Researcher: The target is the chi subunit of DNA polymerase III from Gammaproteobacteria, or possibly one domain of it.

Its sequence: MTRIDFYLLSDVDRVAKLRFACRLAHRAAQTGKSVNVQTANATESEELDELMWAYPPGNFLPHAVTHERTENTDVPVLISHQEPTPAEDHVLINLSVEIPAFFGRFERVAEIILDPERSIGRDRYRNYRDKGYPLFHHDLDNWEEQ

The starting 70-residue minibinder: RTEEMKAVLKKGLDYLDRLQAKIEALERSGDDSPEVREKKERLERAHSYFEERLKRLAEKIEEEERAAAQ

Modelled complex:
């Protein structure tokens, strides 16, 4: 059954949210897990793609944005704003505005919620809870200072 | 900054070597099944993609070193 982890990030901005997604993806990939990052749109996908080349500093994490030329590329981290082709569905990192309909394919879902998004976060939390999914939450204040 | 980019390039080039080794292992296996053919194609696309991206990173490093030497 899919495990749901909520990361509530206080006192940081949207770019820090993207950096946090990079660190989660890196950590998961280091343990041999496949990672799918769901973004809100193509622009966010491209933004995260470029950030993941530079963050965490000095690290190389093979990743690609899914589109025509990168479809069916064998990489540990895929970034998409659309439903990914079924594969090794280990980790889904959700940066989009809704719960993806395909979330149940994954072993684990990470929800990353900023302060301005807390009402959306509560609605998602209740949705997962009402469906009986295992839920865990992590409150992080100024997470980059750790 | 240049040192961080060099570290990424080194690790990326090591990754390319690993992809190439996997491709060659599949070629040596002689297995021509649709599943193996698809896997090899996926590895080849990954190799081509990262080779191109890492080439651009290498060019950026050279440009920054040249600028710093001026």
């Amino acid at each position: 059954m899919t495990r749901i982890d909520f990361y509530l990030l206080s006192d940081v901005d949207r770019v820090a949210k993207l950096r946090f997604a990079c660190r989660l993806a890196h950590r998961a990939a280091q343990t041999g897990k496949s990672v799918n990052v769901q973004t809100a749109n193509a622009t966010e996908s491209e933004e995260l793609d470029e950030l993941m080349w530079a963050y965490p500093p000095g690290n190389f994490l093979p990743h690609a944005v899914t589109h025509e030329r990168t479809e069916n590329t064998d990489v540990p981290v895929l970034i998409s704003h659309q439903e990914p082709t079924p594969a090794e569905d280990h980790v889904l990192i959700n940066l989009s505005v809704e719960i993806p309909a395909f979330f149940g394919r994954f072993e684990r879902v990470a929800e990353i919620i900023l302060d301005p998004e807390r009402s959306i976060g509560r609605d998602r939390y209740r949705n997962y809870r009402d469906k009986g999914y295992p839920l865990f939450h992590h409150d992080l204040d100024n997470w980059e200072e750790q | 900054r240049t040192e961080e980019m060099k570290a990424v390039l080194k690790k990326g080039l090591d990754y390319l070597d690993r992809l190439q080794a996997k491709i060659e292992a599949l070629e040596r296996s002689g297995d021509d099944s649709p599943e193996v053919r698809e896997k090899k194609e996926r590895l080849e696309r990954a190799h081509s993609y990262f080779e191109e991206r890492l080439k651009r990173l290498a060019e950026k490093i050279e440009e920054e070193e040249r600028a710093a030497a001026q």

Where do they meet?

Modeller: The site includes the target's helical Asp49, Glu50 and Trp53, its loop from Pro57 to Pro62, and another loop around its Asp74. Binder helix 1 lies against the first loop, while helix 2 spans the site. All structures and changes in binding here are computed predictions, unconfirmed by measurement. Residues belong to the binder unless I assign them to the target.

Researcher: What are arginine in place of Lys11 and tyrosine in place of Leu43 likely to do to binding?

Modeller: Likely diminish it greatly. Lys11 hydrogen-bonds to the backbone of target Gly58, and Leu43 rests against target Asp74. The variant has no reliable placement, so contacts cannot explain the loss. The starting design remains the template, meaning the best so far.

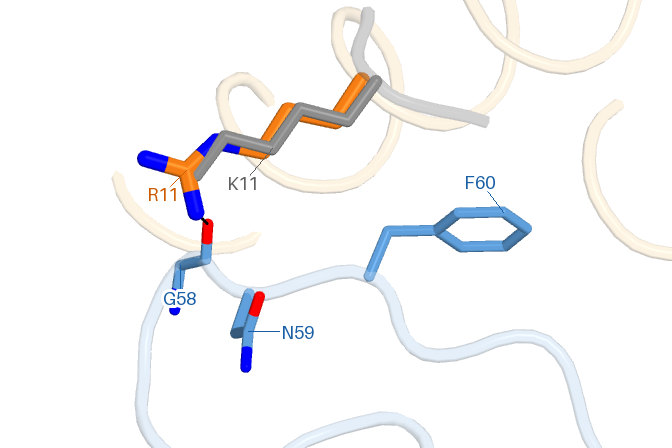
Arginine in place of Lys11, with the old side chain gray, the new one orange, and target Gly58, Asn59 and Phe60 blue. Here and below, any dashes link polar atoms that lie close in one sampled model; the discussion ignores those that don't recur across predictions.

Researcher: What would you expect from isoleucine in place of Glu4 and glutamine in place of Lys39?

Modeller: Probably weaker binding. Ile4 still touches target Pro57, but neutral Gln39 gives up the salt bridge to target Asp74. That lost charge pair may be the cost, though the trial does not isolate it.

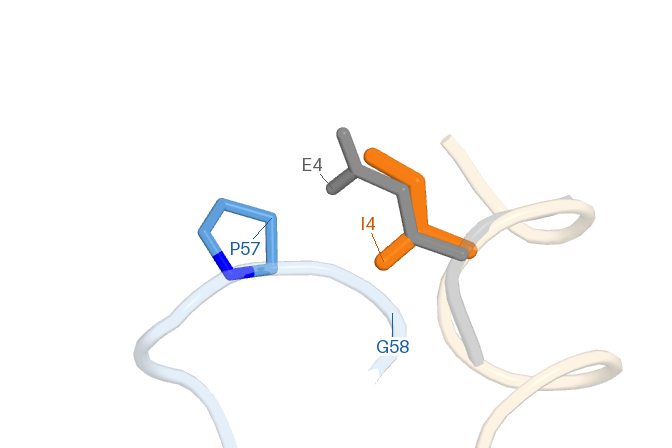
Isoleucine in place of Glu4, beside target Pro57 and Gly58.

Researcher: Were the binder to carry histidine in place of Arg42 and arginine in place of Leu43, how would it fare?

Modeller: Likely far worse than the template. Arg43 turns leucine's contact with target Asp74 into a salt bridge, but His42 only grazes target Asn72, where arginine packed, and Glu4 leaves target Pro57. The new charge pair apparently cannot compensate.

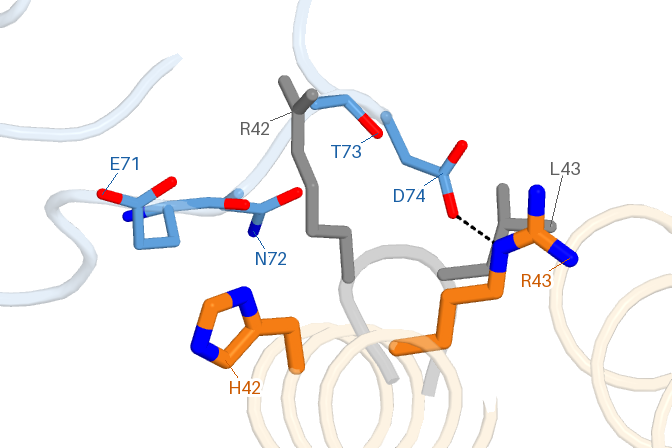
Histidine in place of Arg42 and arginine in place of Leu43, near target Asn72 and Asp74.

Researcher: Is binding impaired by isoleucine in place of Leu43 and asparagine in place of Phe50?

Modeller: Yes, severely, in the prediction. Ile43 keeps contact with target Asp74. Phe50, on helix 2, touches target Trp53, Phe60, Pro62, His63 and Val75, while Asn50 reaches only the first three. A small polar amide probably suits this largely hydrophobic patch poorly.

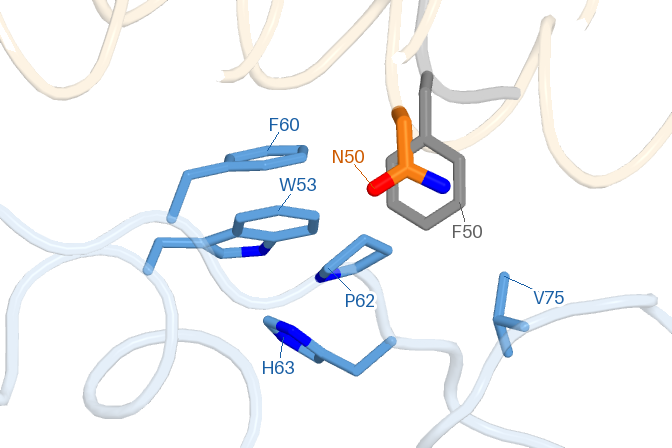
Asparagine in place of Phe50, among target Trp53, Phe60, Pro62 and Val75.

Researcher: What are histidine in place of Arg42 and valine in place of Phe50 likely to do?

Modeller: Likely diminish binding sharply. His42 adds a backbone hydrogen bond with target Asp74, but of phenylalanine's partners Val50 retains only target Phe60. This suggests position 50 needs reach as well as hydrophobicity.

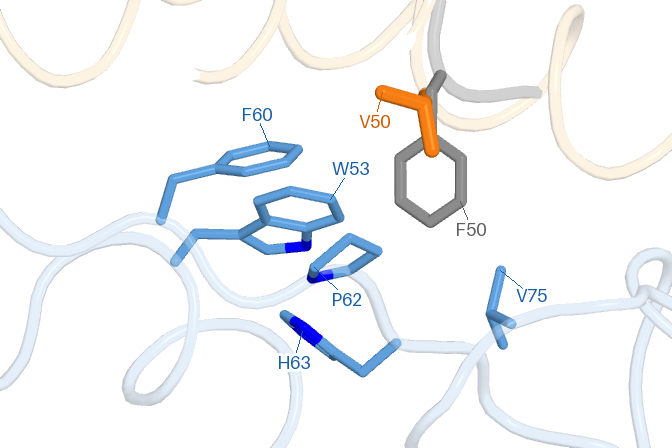
Valine in place of Phe50, among target Trp53, Phe60, Pro62 and Val75.

Researcher: What would you expect from isoleucine in place of Val8 and arginine in place of Lys11?

Modeller: Probably much weaker binding. Ile8 trades valine's contacts with target Gly58 and Phe60 for target Ala54. Arg11 keeps the hydrogen bond but also leaves target Phe60. The larger pair may fit this loop poorly.

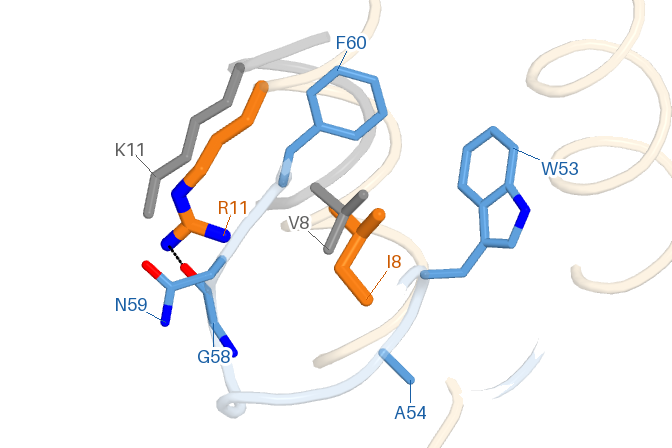
Isoleucine in place of Val8 and arginine in place of Lys11, near target Ala54, Gly58 and Phe60.

Researcher: How would the binder fare with asparagine in place of Glu4 and isoleucine in place of Arg53?

Modeller: Likely far worse than the template. Asn4 gains a hydrogen bond to the backbone of target Gly58. Ile53 still touches target Trp53 but cannot form arginine's salt bridges to target Asp49 and Glu50, plausibly the greater effect.

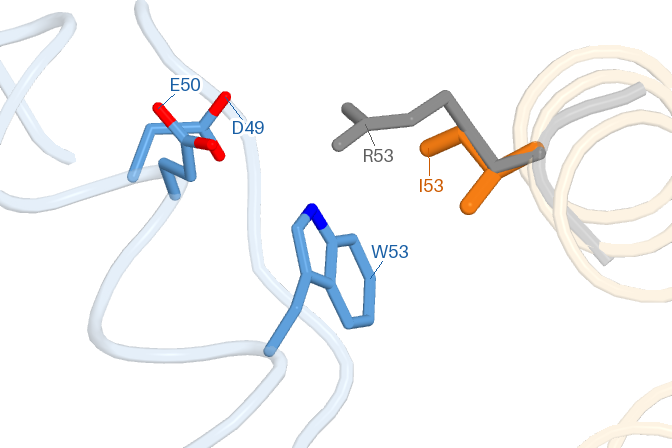
Isoleucine in place of Arg53, beside target Asp49, Glu50 and Trp53.

Researcher: Is binding impaired by leucine in place of Lys11 and phenylalanine in place of Tyr49?

Modeller: Yes, the predicted loss is large, with no dependable bound structure to explain it. Leucine's side chain cannot donate lysine's hydrogen bond to target Gly58, and phenylalanine removes the hydroxyl from a residue touching target Ala64 and Thr70. Either could matter.

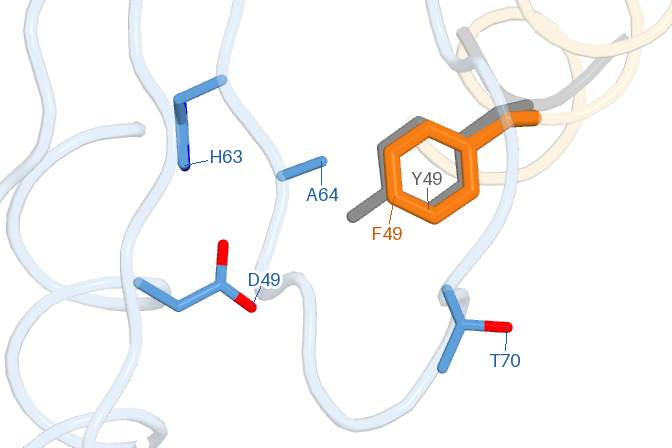
Phenylalanine in place of Tyr49, near target Ala64 and Thr70.

Researcher: What are aspartate in place of Glu4 and threonine in place of Ala46 likely to do to binding?

Modeller: Likely enhance it. Asp4 keeps contact with target Pro57. Ala46 only brushed target Thr73 and Asp74, whereas Thr46 hydrogen-bonds to the latter's backbone. Its hydroxyl may help anchor helix 2, though neither swap is tested alone. Both enter the template.

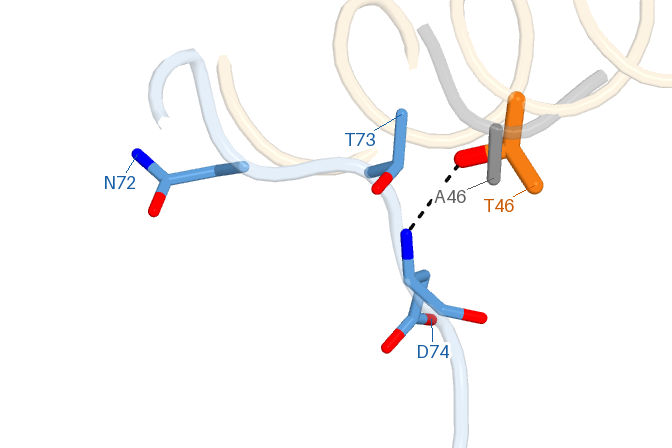
Threonine in place of Ala46, beside target Thr73 and Asp74.

Researcher: What would you expect from isoleucine in place of Arg42 and valine in place of Tyr49?

Modeller: Probably no real change. Ile42 keeps target Asn72 and adds its neighbours Thr73 and Asp74. Position 49 moves from target Arg69, its partner in this template, to target Thr70. Extra contacts bring no evident gain, and the template stays.

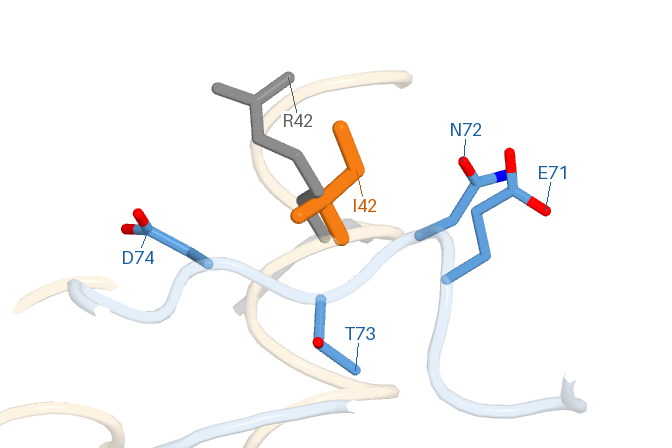
Isoleucine in place of Arg42, beside target Asn72, Thr73 and Asp74.

Researcher: Were the binder to carry isoleucine in place of Tyr15 and lysine in place of Glu38, how would it fare?

Modeller: Likely far worse than the template. Tyr15 lies against target Phe60 and Pro62, while Glu38 has no stable target partner. Lost aromatic packing is the natural suspect, but the variant's placement is too uncertain to tell.

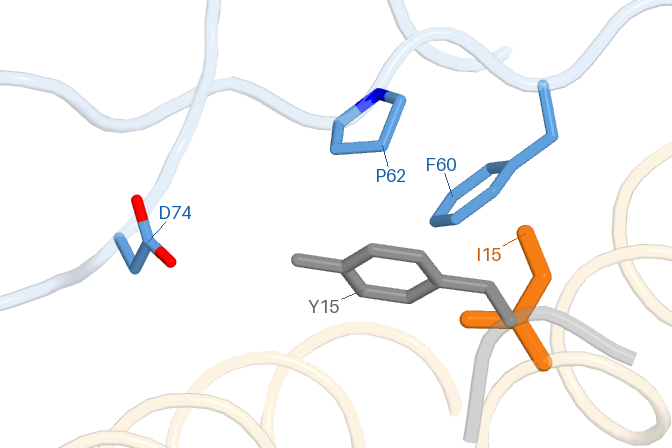
Isoleucine in place of Tyr15, near target Phe60 and Pro62.

Researcher: Is binding impaired by asparagine in place of both Val8 and Leu43?

Modeller: Yes, it is predicted to suffer. Asn8 hydrogen-bonds to the backbone of target Trp53, Gly58 and Asn59, but loses valine's contact with target Phe60, and Lys11 loses its own hydrogen bond. Asn43 drops a faint contact with target Asp74.

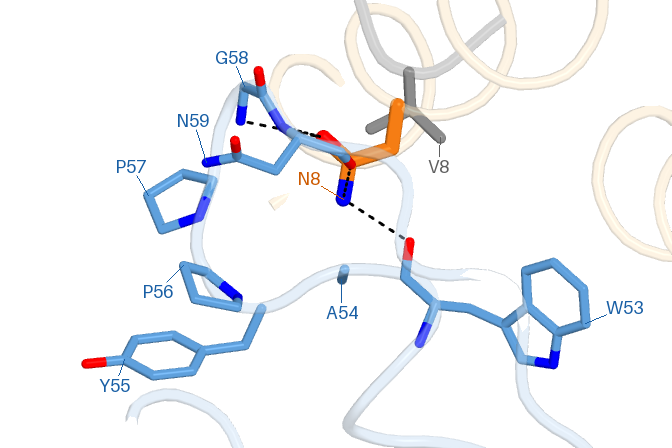
Asparagine in place of Val8, near target Trp53, Gly58 and Asn59.

Researcher: What are leucine in place of Tyr49 and phenylalanine in place of Leu57 likely to do?

Modeller: Likely enhance binding. Leu49 gives up target Arg69 and only skims the surface, but Phe57 reaches target Trp53, where leucine had no lasting contact. Packing two aromatic rings together plausibly helps, as may a new salt bridge from Arg42 to target Asp74. Both swaps join the template.

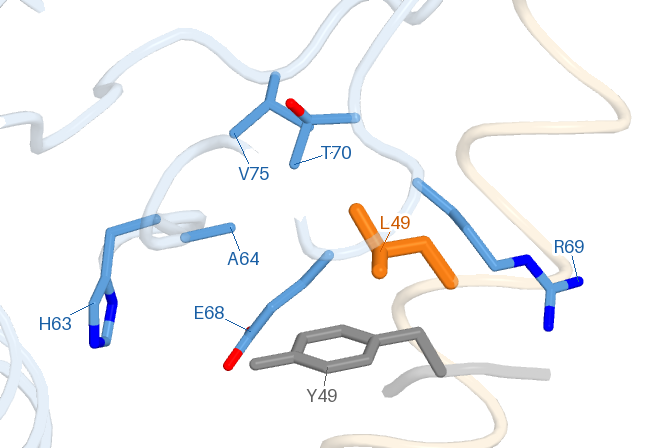
Leucine in place of Tyr49, near target Ala64, Arg69 and Thr70.

Researcher: What would you expect from glycine in place of Ala7 and arginine in place of Leu49?

Modeller: Probably much weaker binding. Both original residues touch the target only lightly, and no trustworthy complex emerges to explain the drop. Glycine might loosen helix 1, or arginine might be repelled by target Arg69.

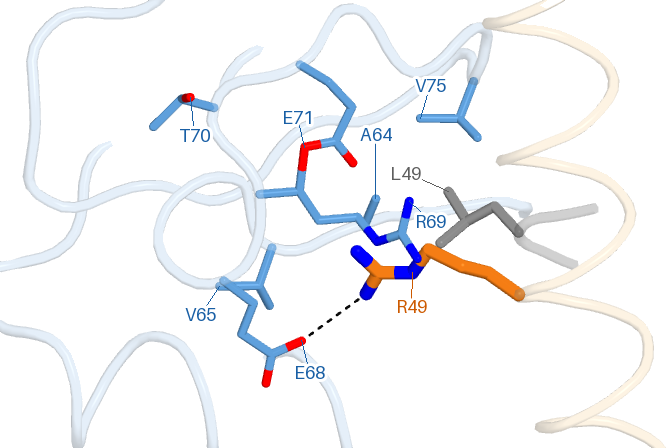
Arginine in place of Leu49, near target Ala64, Arg69 and Thr70.

Researcher: How would the binder fare with asparagine in place of Ala7 and tyrosine in place of Arg45?

Modeller: Likely worse than the template. Asn7 makes fuller contact with target Gly58. Tyr45 lies against target Asn72 and Thr73 but lacks arginine's hydrogen bonds to the backbone of target Glu71 and Asn72, and Arg42 loses its salt bridge. Packing may not replace those polar links.

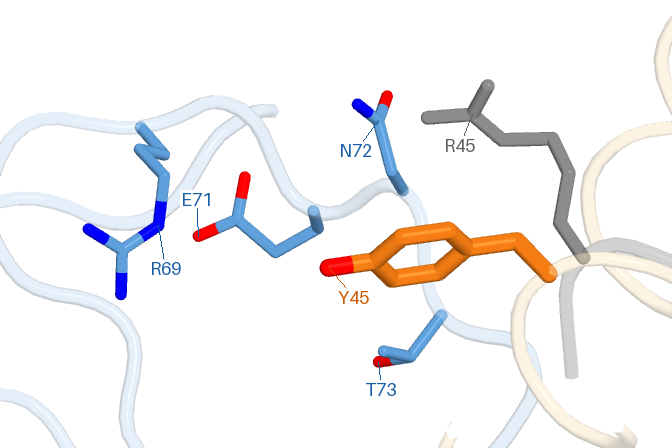
Tyrosine in place of Arg45, beside target Glu71, Asn72 and Thr73.

Researcher: Is binding impaired by asparagine in place of Val8 and alanine in place of Arg42?

Modeller: Yes, as modelled. Asn8 again gains hydrogen bonds to the target backbone while leaving target Phe60, and Ala42 forfeits the salt bridge to target Asp74. Burying an amide costs it bonds to water, so the new ones may yield little.

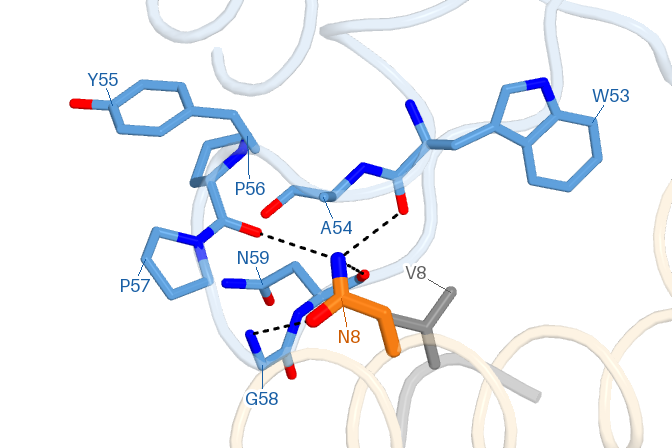
Asparagine in place of Val8, near target Ala54, Pro56 and Gly58.

Researcher: What are serine in place of Glu41 and methionine in place of Phe57 likely to do to binding?

Modeller: Likely diminish it. Ser41 loses a marginal contact with target Asn72, and Arg42 packs less against that loop. Met57 still meets target Trp53, so the contacts give no clear cause, though a flat ring may suit tryptophan better.

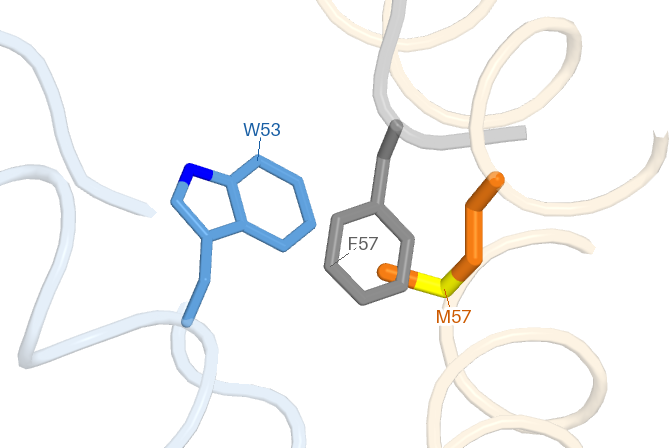
Methionine in place of Phe57, beside target Trp53.

Researcher: What would you expect from glutamine in place of Lys11 and methionine in place of Phe50?

Modeller: Probably stronger binding. Gln11 keeps the hydrogen bond to target Gly58, adds one to the backbone of target Phe60, and packs against that residue. Unlike lysine's amine, its amide can both donate and accept. Met50 loses target His63 but retains target Phe60, Pro62 and Val75, presumably because it is long and nonpolar. The credit cannot be divided, and both swaps are kept.

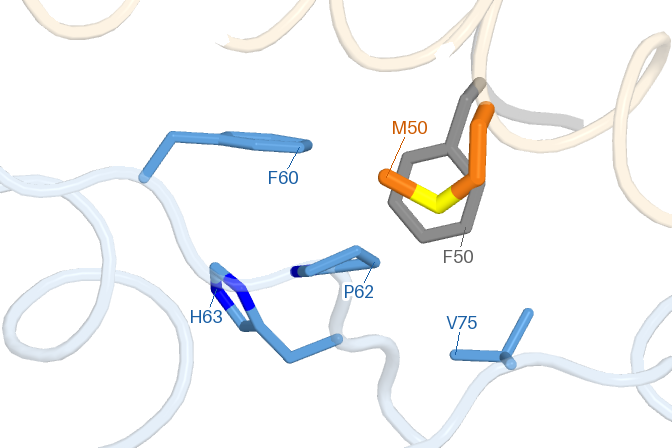
Methionine in place of Phe50, among target Phe60, Pro62, His63 and Val75.

Researcher: Which design is best overall?

Modeller: That one, predicted to be far better than the start. It carries Asp4, Gln11, Thr46, Leu49, Met50 and Phe57.

Its sequence: RTEDMKAVLKQGLDYLDRLQAKIEALERSGDDSPEVREKKERLERTHSLMEERLKRFAEKIEEEERAAAQ

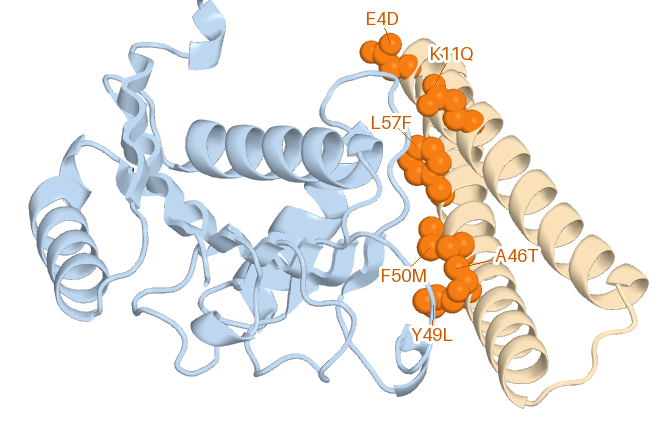
The final complex, with the target pale blue, the binder pale orange, and side chains that differ from the start as orange spheres.

Researcher: What does this target want from a binder?

Modeller: The predictions favor a hydrophobic centre: Val8 and Tyr15 against target Phe60, a long nonpolar side chain at 50 reaching target Val75, and Leu54 plus an aromatic ring at 57 against target Trp53. Around it, they favor hydrogen bonds to the target's loop backbones from glutamine at 11 and threonine at 46, and positive charges facing its acids, notably Arg53 at target Asp49. Arg42 pairs with target Asp74, though isoleucine there is tolerated alongside Val49.

They disfavor short side chains at 50, isoleucine at 15 or 53, asparagine or isoleucine at 8, arginine or leucine at 11, and histidine at 42. Because the swaps come in pairs, each preference is an inference, and added contacts alone do not ensure better predicted binding.